User: The target is a DUF3992 domain-containing protein from Paenibacillus: MSSEGCLGIDLSQDPAVPVHCLQCPWYVYDLETAVLYTTNEIIRATGTISSSPGSIKPVQLQFTYRNIVLESITLPAGHTTAFTIAGFDQIRVLGVQGGNAMGDLMLNTIEVNA
The starting design is an 89-residue minibinder: GLSLFDESKKELEKYKSKLEVVTADDDFIKIKIKEDDDDDYIIYVLQYMKEEDIYQLARIYFEGDRPYEAEQVRITKEQYEELKKLVLQ

Here is the predicted structure of the unmutated complex.
Amino acid sequence: MSSEGCLGIDLSQDPAVPVHCLQCPWYVYDLETAVLYTTNEIIRATGTISSSPGSIKPVQLQFTYRNIVLESITLPAGHTTAFTIAGFDQIRVLGVQGGNAMGDLMLNTIEVNA
Amino acid sequence: GLSLFDESKKELEKYKSKLEVVTADDDFIKIKIKEDDDDDYIIYVLQYMKEEDIYQLARIYFEGDRPYEAEQVRITKEQYEELKKLVLQ
Repeated sequence: MSSEGCLGIDLSQDPAVPVHCLQCPWYVYDLETAVLYTTNEIIRATGTISSSPGSIKPVQLQFTYRNIVLESITLPAGHTTAFTIAGFDQIRVLGVQGGNAMGDLMLNTIEVNA
Repeated sequence: GLSLFDESKKELEKYKSKLEVVTADDDFIKIKIKEDDDDDYIIYVLQYMKEEDIYQLARIYFEGDRPYEAEQVRITKEQYEELKKLVLQ
């Protein structure tokens, strides 16, 4: 587990928001929902999520605010997607019926709303 | 008072010329309404949750990157299709 990938680090200008590097392996079976990140603060984040080539069926990556889905992205097996999303308090992965999927979430920067 | 559906329909009709379709997928439609020179804006989300057979309407008020008020309601398929037609035509 040796990820160097803290992408989006801005060391030059504004230290008001600390740079975070969070790596969260995930796994969902069937219709399970995995909550990968939750916070009491409203945040903006940049990162990536990947699904293993060995996953069975796609999953949905969701960013929510008070359980309202703000973004929903289909993540097929073997794919990696990058994101920059603001205004959420939770990241989740949703399985589908008959699915079995695993992968990794990486958050490279986290900005707390000023 | 009016339901969230009724309010949303009136607001979407009123601001149709300023309406931005941010995302338009089969089961997820995201709409942004922003007044000129204002940091405040409104996000509408229309979502169909296929596994539960539920249609939802949400309205979220934003200031910059910060949501500060949000409401959601389950709506009928007919109401969902009506709003979808309104914002995508």
How does it sit on the target?

Advisor: The structures and binding effects here are all inferred by computation, not observed. The binder lays its sheet against the target's strand around I68 to E71. Binder F28 rests on target V69 and E71, Q47 on V69, and A58, I60 and Q72 on I68. Binder K30 forms a salt bridge with target E71 and a hydrogen bond to the backbone of L70.

In a binder loop, D65 pairs with target R44 and touches A86, P67 nestles among target I42, Y65 and G87, and A70 meets Y65. Elsewhere, binder E51 leans on target L31.

User: Taking that as the parent, is the A58M candidate a stronger binder?

Advisor: No, it is predicted to be far weaker. A58, on the binder's fourth strand, fits against target I68, whereas with methionine no reliable binding arrangement emerges. There may be too little room for a longer side chain.

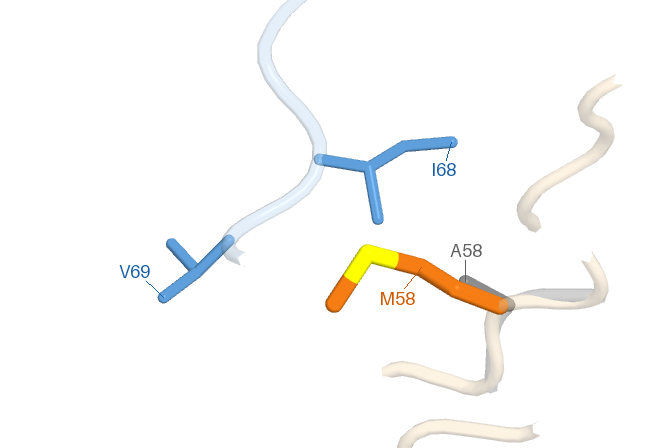
A58M overlaid on the parent's pose near target I68 and V69, with the old side chain gray, the new one orange and target residues blue. These views use one predicted model apiece and draw its polar contacts as dashes; the discussion ignores those that don't recur across predictions.

User: Were the binder to carry V45K+R66H, how would it fare against the parent?

Advisor: Likely far worse. Binder V45, on the third strand, grazes target V69, and the binder's loop residue R66 grazes I42 and N113. The candidate cannot be placed with confidence. A lysine charge beside a hydrophobic patch could be costly, though the histidine may contribute too.

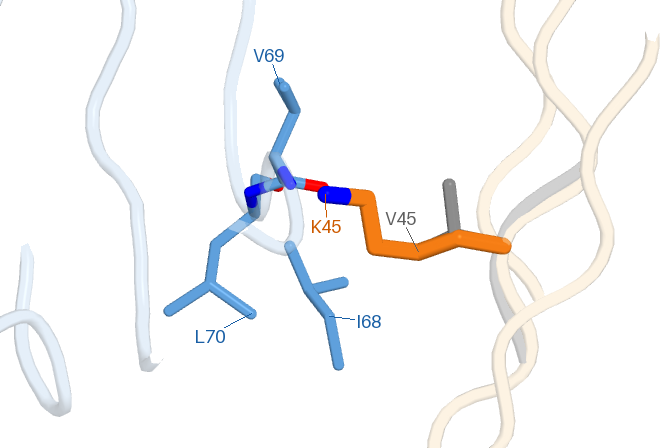
V45K overlaid on the parent's pose near target I68, V69 and L70.

User: Would E51R+A58F make the binder better?

Advisor: Probably not; it looks far worse. The parent's contacts from E51 to target L31 and from A58 to I68 give way to an uncertain pose. Phenylalanine may crowd position 58, as methionine seems to, but the charge reversal at 51 is not tested separately.

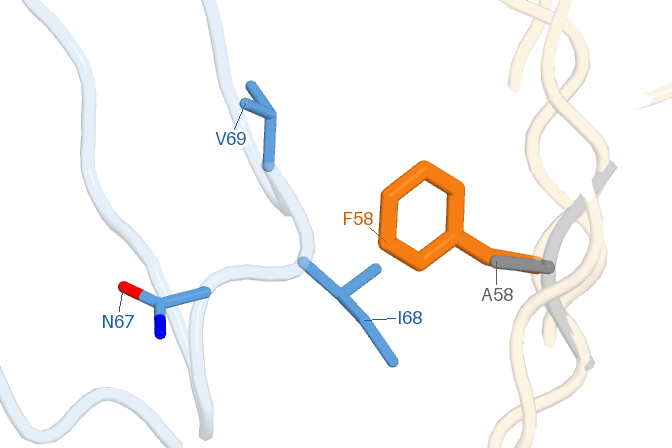
A58F overlaid on the parent's pose near target N67, I68 and V69.

User: What's the effect of L2D+F28A on binding?

Advisor: Negative, by prediction. Binder position 2 makes no lasting target contact in either form. On the second strand, F28 covers target V69 and E71, which alanine cannot reach. Binder Q72 gains a hydrogen bond to the backbone of target R66, but the missing ring probably matters more.

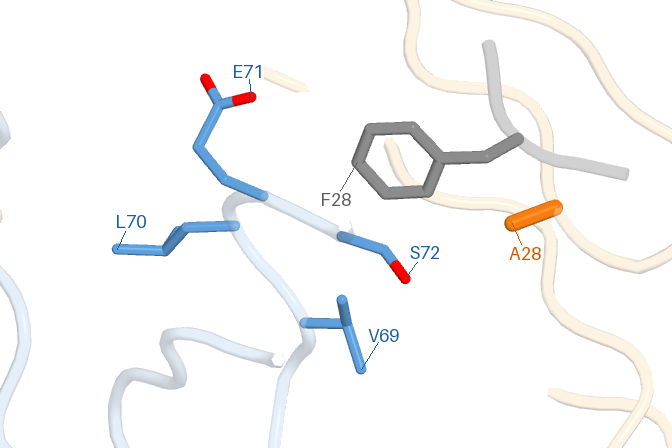
F28A beside target V69, L70, E71 and S72.

User: Is the Q72F candidate a stronger binder than the parent?

Advisor: No, it is computed to be much weaker. Binder Q72 lies on the fifth strand against target I68, and phenylalanine leaves the complex without a dependable pose. A hydrophobic neighbor does not guarantee space for a rigid ring, and this spot may suit a flexible, polar side chain.

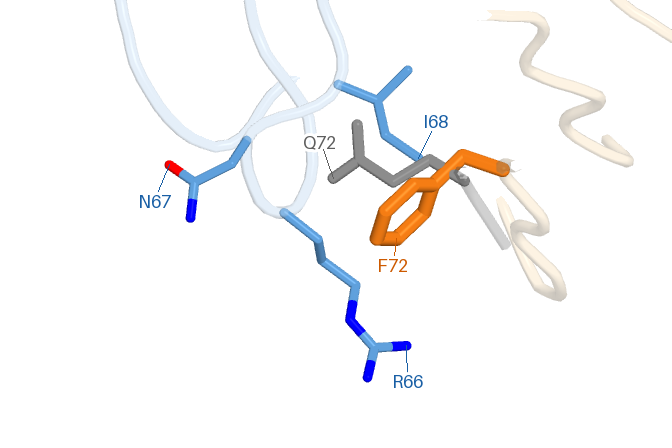
Q72F beside target R66, N67 and I68.

User: How would a binder carrying D25Q+Y61P fare?

Advisor: Likely better, and it becomes the parent. On the binder's first strand, D25 has no steady contact, while the longer, neutral glutamine just reaches target S72. Position 61, on the fourth strand, engages the target in neither form. Binder I60 gains target L70 and D65 gains V112, while A58 leaves I68. This suggests a small reseating, which cannot be credited to either replacement alone.

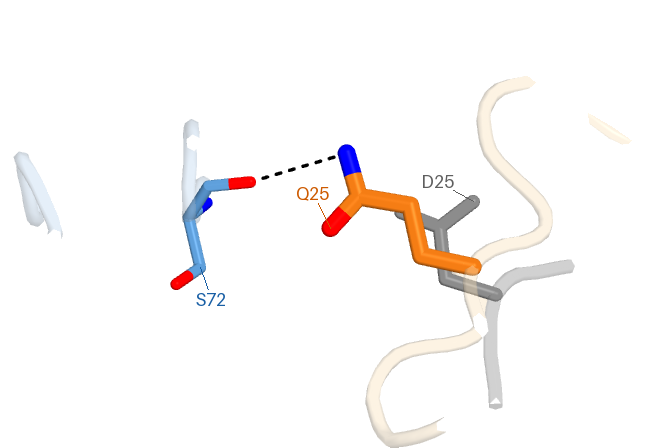
D25Q beside target S72.

User: Would I60M+F62V improve on this parent?

Advisor: Probably not; it looks much worse. On the binder's fourth strand, I60 spans target I68 and L70, and F62 brushes L70, A86 and G87. With both replaced, no convincing complex forms. The new residues are still hydrophobic, so shape probably matters here.

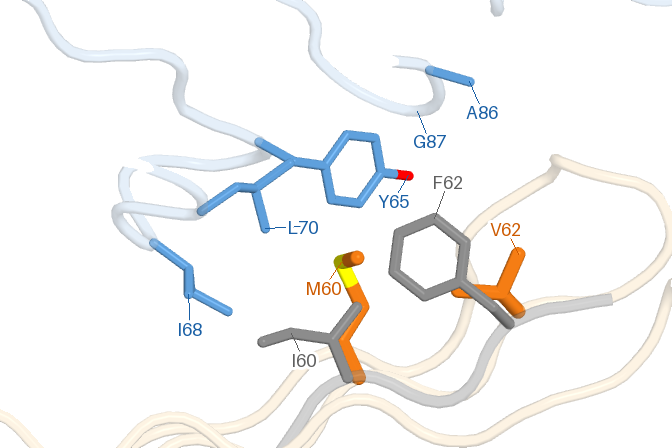
I60M+F62V beside target Y65, I68, L70, A86 and G87.

User: What does E7Q do to binding?

Advisor: Its predicted effect is neutral, so the parent stays. Position 7 lies in the binder's first helix, where neither glutamate nor glutamine holds a target contact.

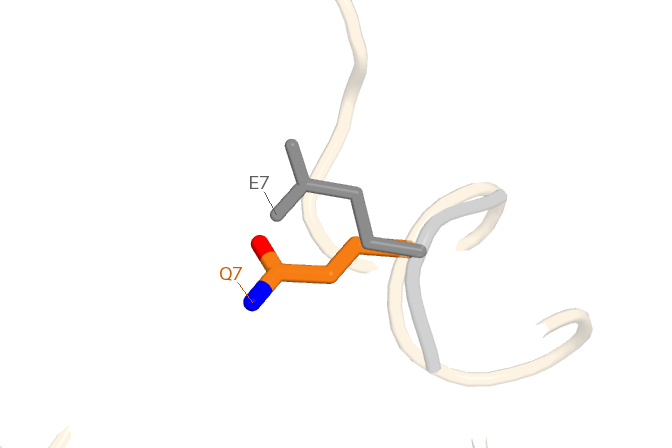
E7Q, with no target residue close enough to draw.

User: Does R66E+P67M give a stronger binder?

Advisor: No, a far weaker one is expected. In the parent's loop, R66 rests on target I42, and P67 fits among I42, Y65 and G87. The candidate's pose is unresolved. Losing proline could loosen the loop and spoil that fit, although the charge reversal next door may also hurt.

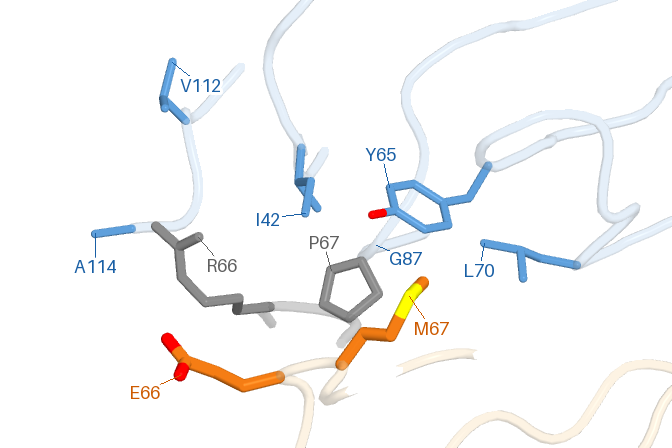
R66E+P67M beside target I42, Y65, L70, G87, V112 and A114.

User: With E51D+E69I, how would the binder compare with the parent?

Advisor: It would likely do worse. Binder E51 lies against target L31, which the shorter aspartate only skims. Binder loop position 69 makes no steady contact either way, and A58 regains target I68. Lost reach at 51 is a plausible cause, though not an isolated one.

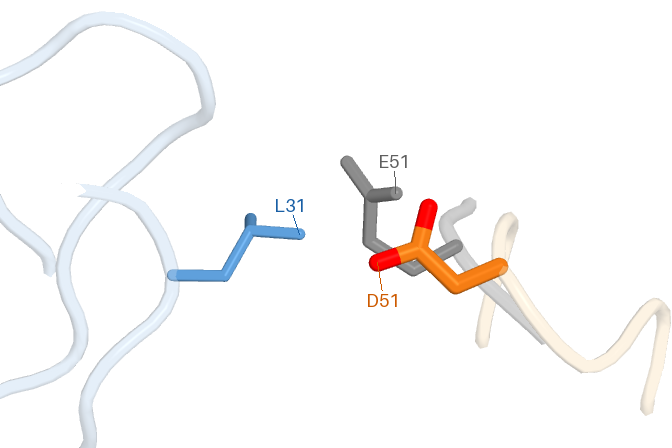
E51D beside target L31.

User: Would Q25M+V45E make the binder better?

Advisor: Probably not; it looks far worse. Binder Q25 lightly touches target S72, as V45 does V69, and the candidate has no trustworthy pose. Both charges tried at 45 accompany large predicted losses, suggesting that it prefers a nonpolar residue, but each comes with another replacement.

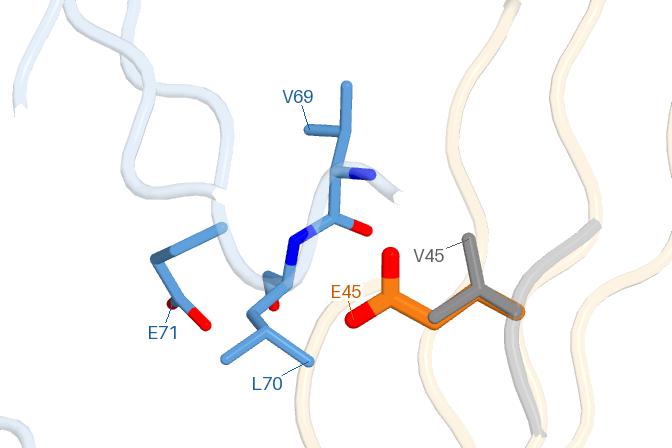
V45E overlaid on the parent's pose near target V69, L70 and E71.

User: What's the effect of Y15E?

Advisor: Neutral, as modelled, and it is not kept. Exchanging a ring for a charge is chemically drastic, but this position in the binder's first helix engages the target with neither.

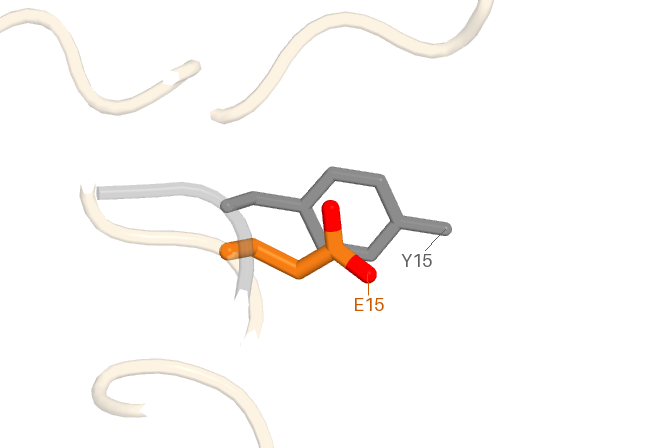
Y15E, with no target residue near enough to show.

User: Is the Q47F+R66V candidate stronger than the parent?

Advisor: No, it is predicted to be equivalent, and the parent stands. On the binder's third strand, F47 keeps glutamine's contact with target V69 and adds S72. Binder V66 only grazes target I42 and V112, where arginine sits firmly on I42. The replacements may offset each other, or both may matter little.

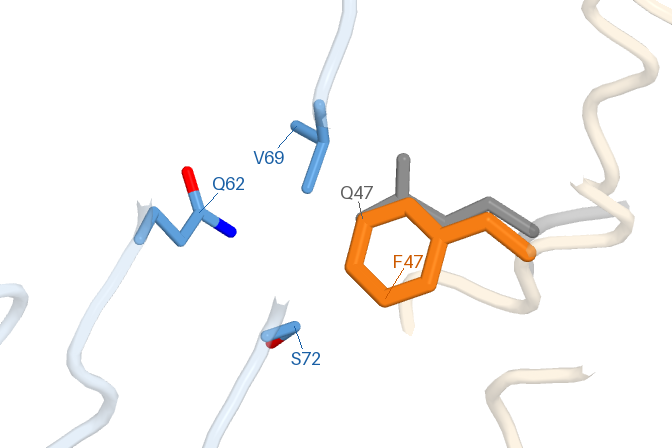
Q47F beside target Q62, V69 and S72.

User: Were the binder to carry Q47E+D65N, how would it do?

Advisor: Likely worse. Binder E47 still meets target V69. Neutral N65 touches target A86 and A114, but gives up aspartate's V112 contact and its salt bridge with R44. Binder P67 also loses target I42, while T23 gains a hydrogen bond to E71. The broken charge pair is a likely culprit, though the new charge at 47 could share the blame.

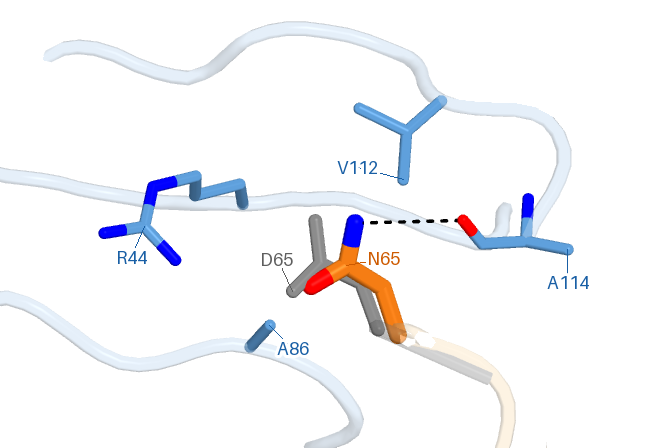
D65N beside target R44, A86, V112 and A114.

User: Would F28D+A70R be an improvement?

Advisor: Probably not; it looks much worse. In this parent, F28 covers target V69 through S72, and A70 sits against Y65. The candidate finds no credible placement. Aspartate removes the ring and brings negative charge near target E71, while arginine may overfill position 70.

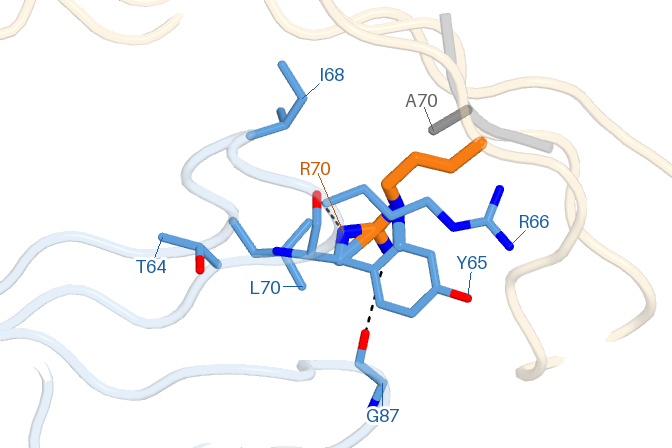
A70R beside target T64, Y65, R66, I68, L70 and G87.

User: What's the effect of A70I on binding?

Advisor: Strongly negative, by prediction. Alanine in this binder loop touches target Y65, and isoleucine adds target R66 and I68. However, binder E51 loses target L31 and I60 loses L70. The extra bulk seems to push the binder out of position, so more local contact need not help.

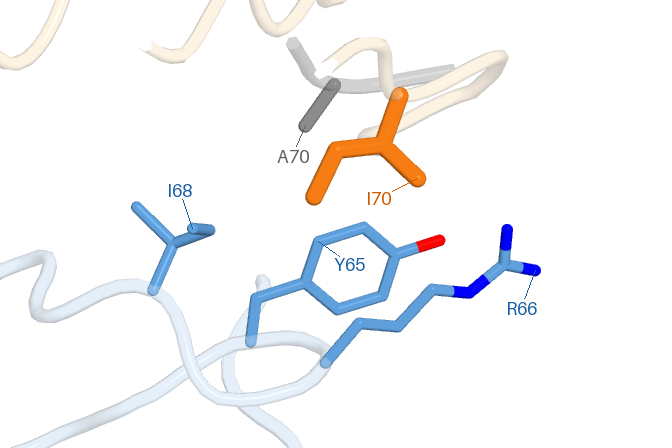
A70I beside target Y65, R66 and I68.

User: Is F28A+L86V a stronger binder than the parent?

Advisor: No, it is modelled as far weaker. Alanine gives up F28's hold on target V69 through S72, while position 86, in the binder's second helix, has no steady target contact either way. Binder Q47 loses target V69 and E51 loses L31, though A58 regains I68. Every candidate lacking F28 declines, which points to the ring, but L86V could also disturb the fold.

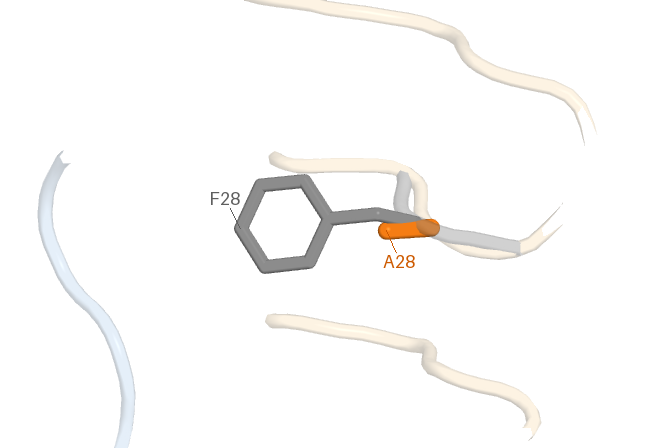
F28A with the parent overlaid on the candidate's pose, and no target residue close enough to draw.

User: How would the binder fare with T23N?

Advisor: Likely better, and it becomes the parent. On the binder's first strand, threonine only brushes target E71. Asparagine's amide reaches farther, hydrogen bonding to E71 and the backbone of S72. Binder Q25 also gains a hydrogen bond to target T74, and F62 settles against L70. The added polar contacts plausibly secure this edge of the interface.

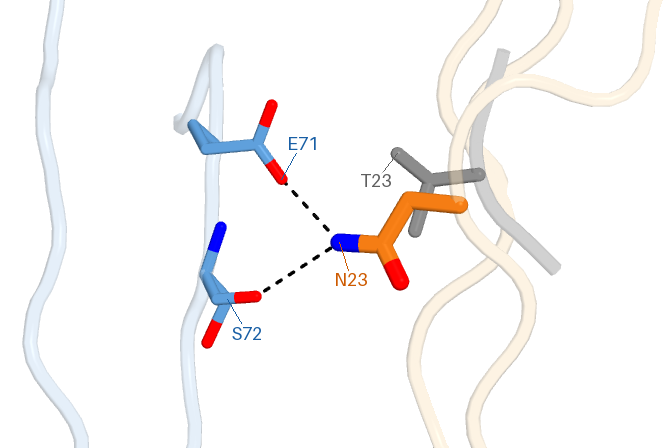
T23N beside target E71 and S72.

User: Which design comes out best overall?

Advisor: The one carrying T23N+D25Q+Y61P, which has a confidently modelled interface and is predicted to bind far better than the start: GLSLFDESKKELEKYKSKLEVVNAQDDFIKIKIKEDDDDDYIIYVLQYMKEEDIYQLARIPFEGDRPYEAEQVRITKEQYEELKKLVLQ

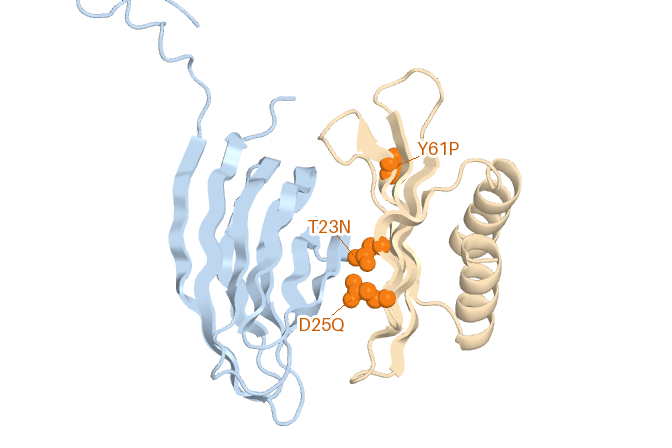
The final complex, with the target pale blue, the binder pale orange and side chains that differ from the start as orange spheres.

User: What does this target want from a binder?

Advisor: The predictions favor a closely fitted hydrophobic center with polar contacts around it. Binder F28 supplies a ring over target V69, E71 and S72, while I60 and F62 cover I68 and L70. At the edge, amides at binder 23 and 25 hydrogen bond to target E71, S72 and T74, and positive K30 pairs with E71. The binder's loop appears best with negative D65 facing target R44, and compact P67 and A70 against Y65. Binder E51 seems to need its length to reach target L31.

The predictions disfavor bulky replacements at binder 58 and 70 and a ring at 72. Paired replacements also caution, less directly, against charging V45, reshaping I60 and F62, or removing F28, P67 or the charge of D65. Binder positions 7 and 15 tolerate the changes tried, with no predicted gain.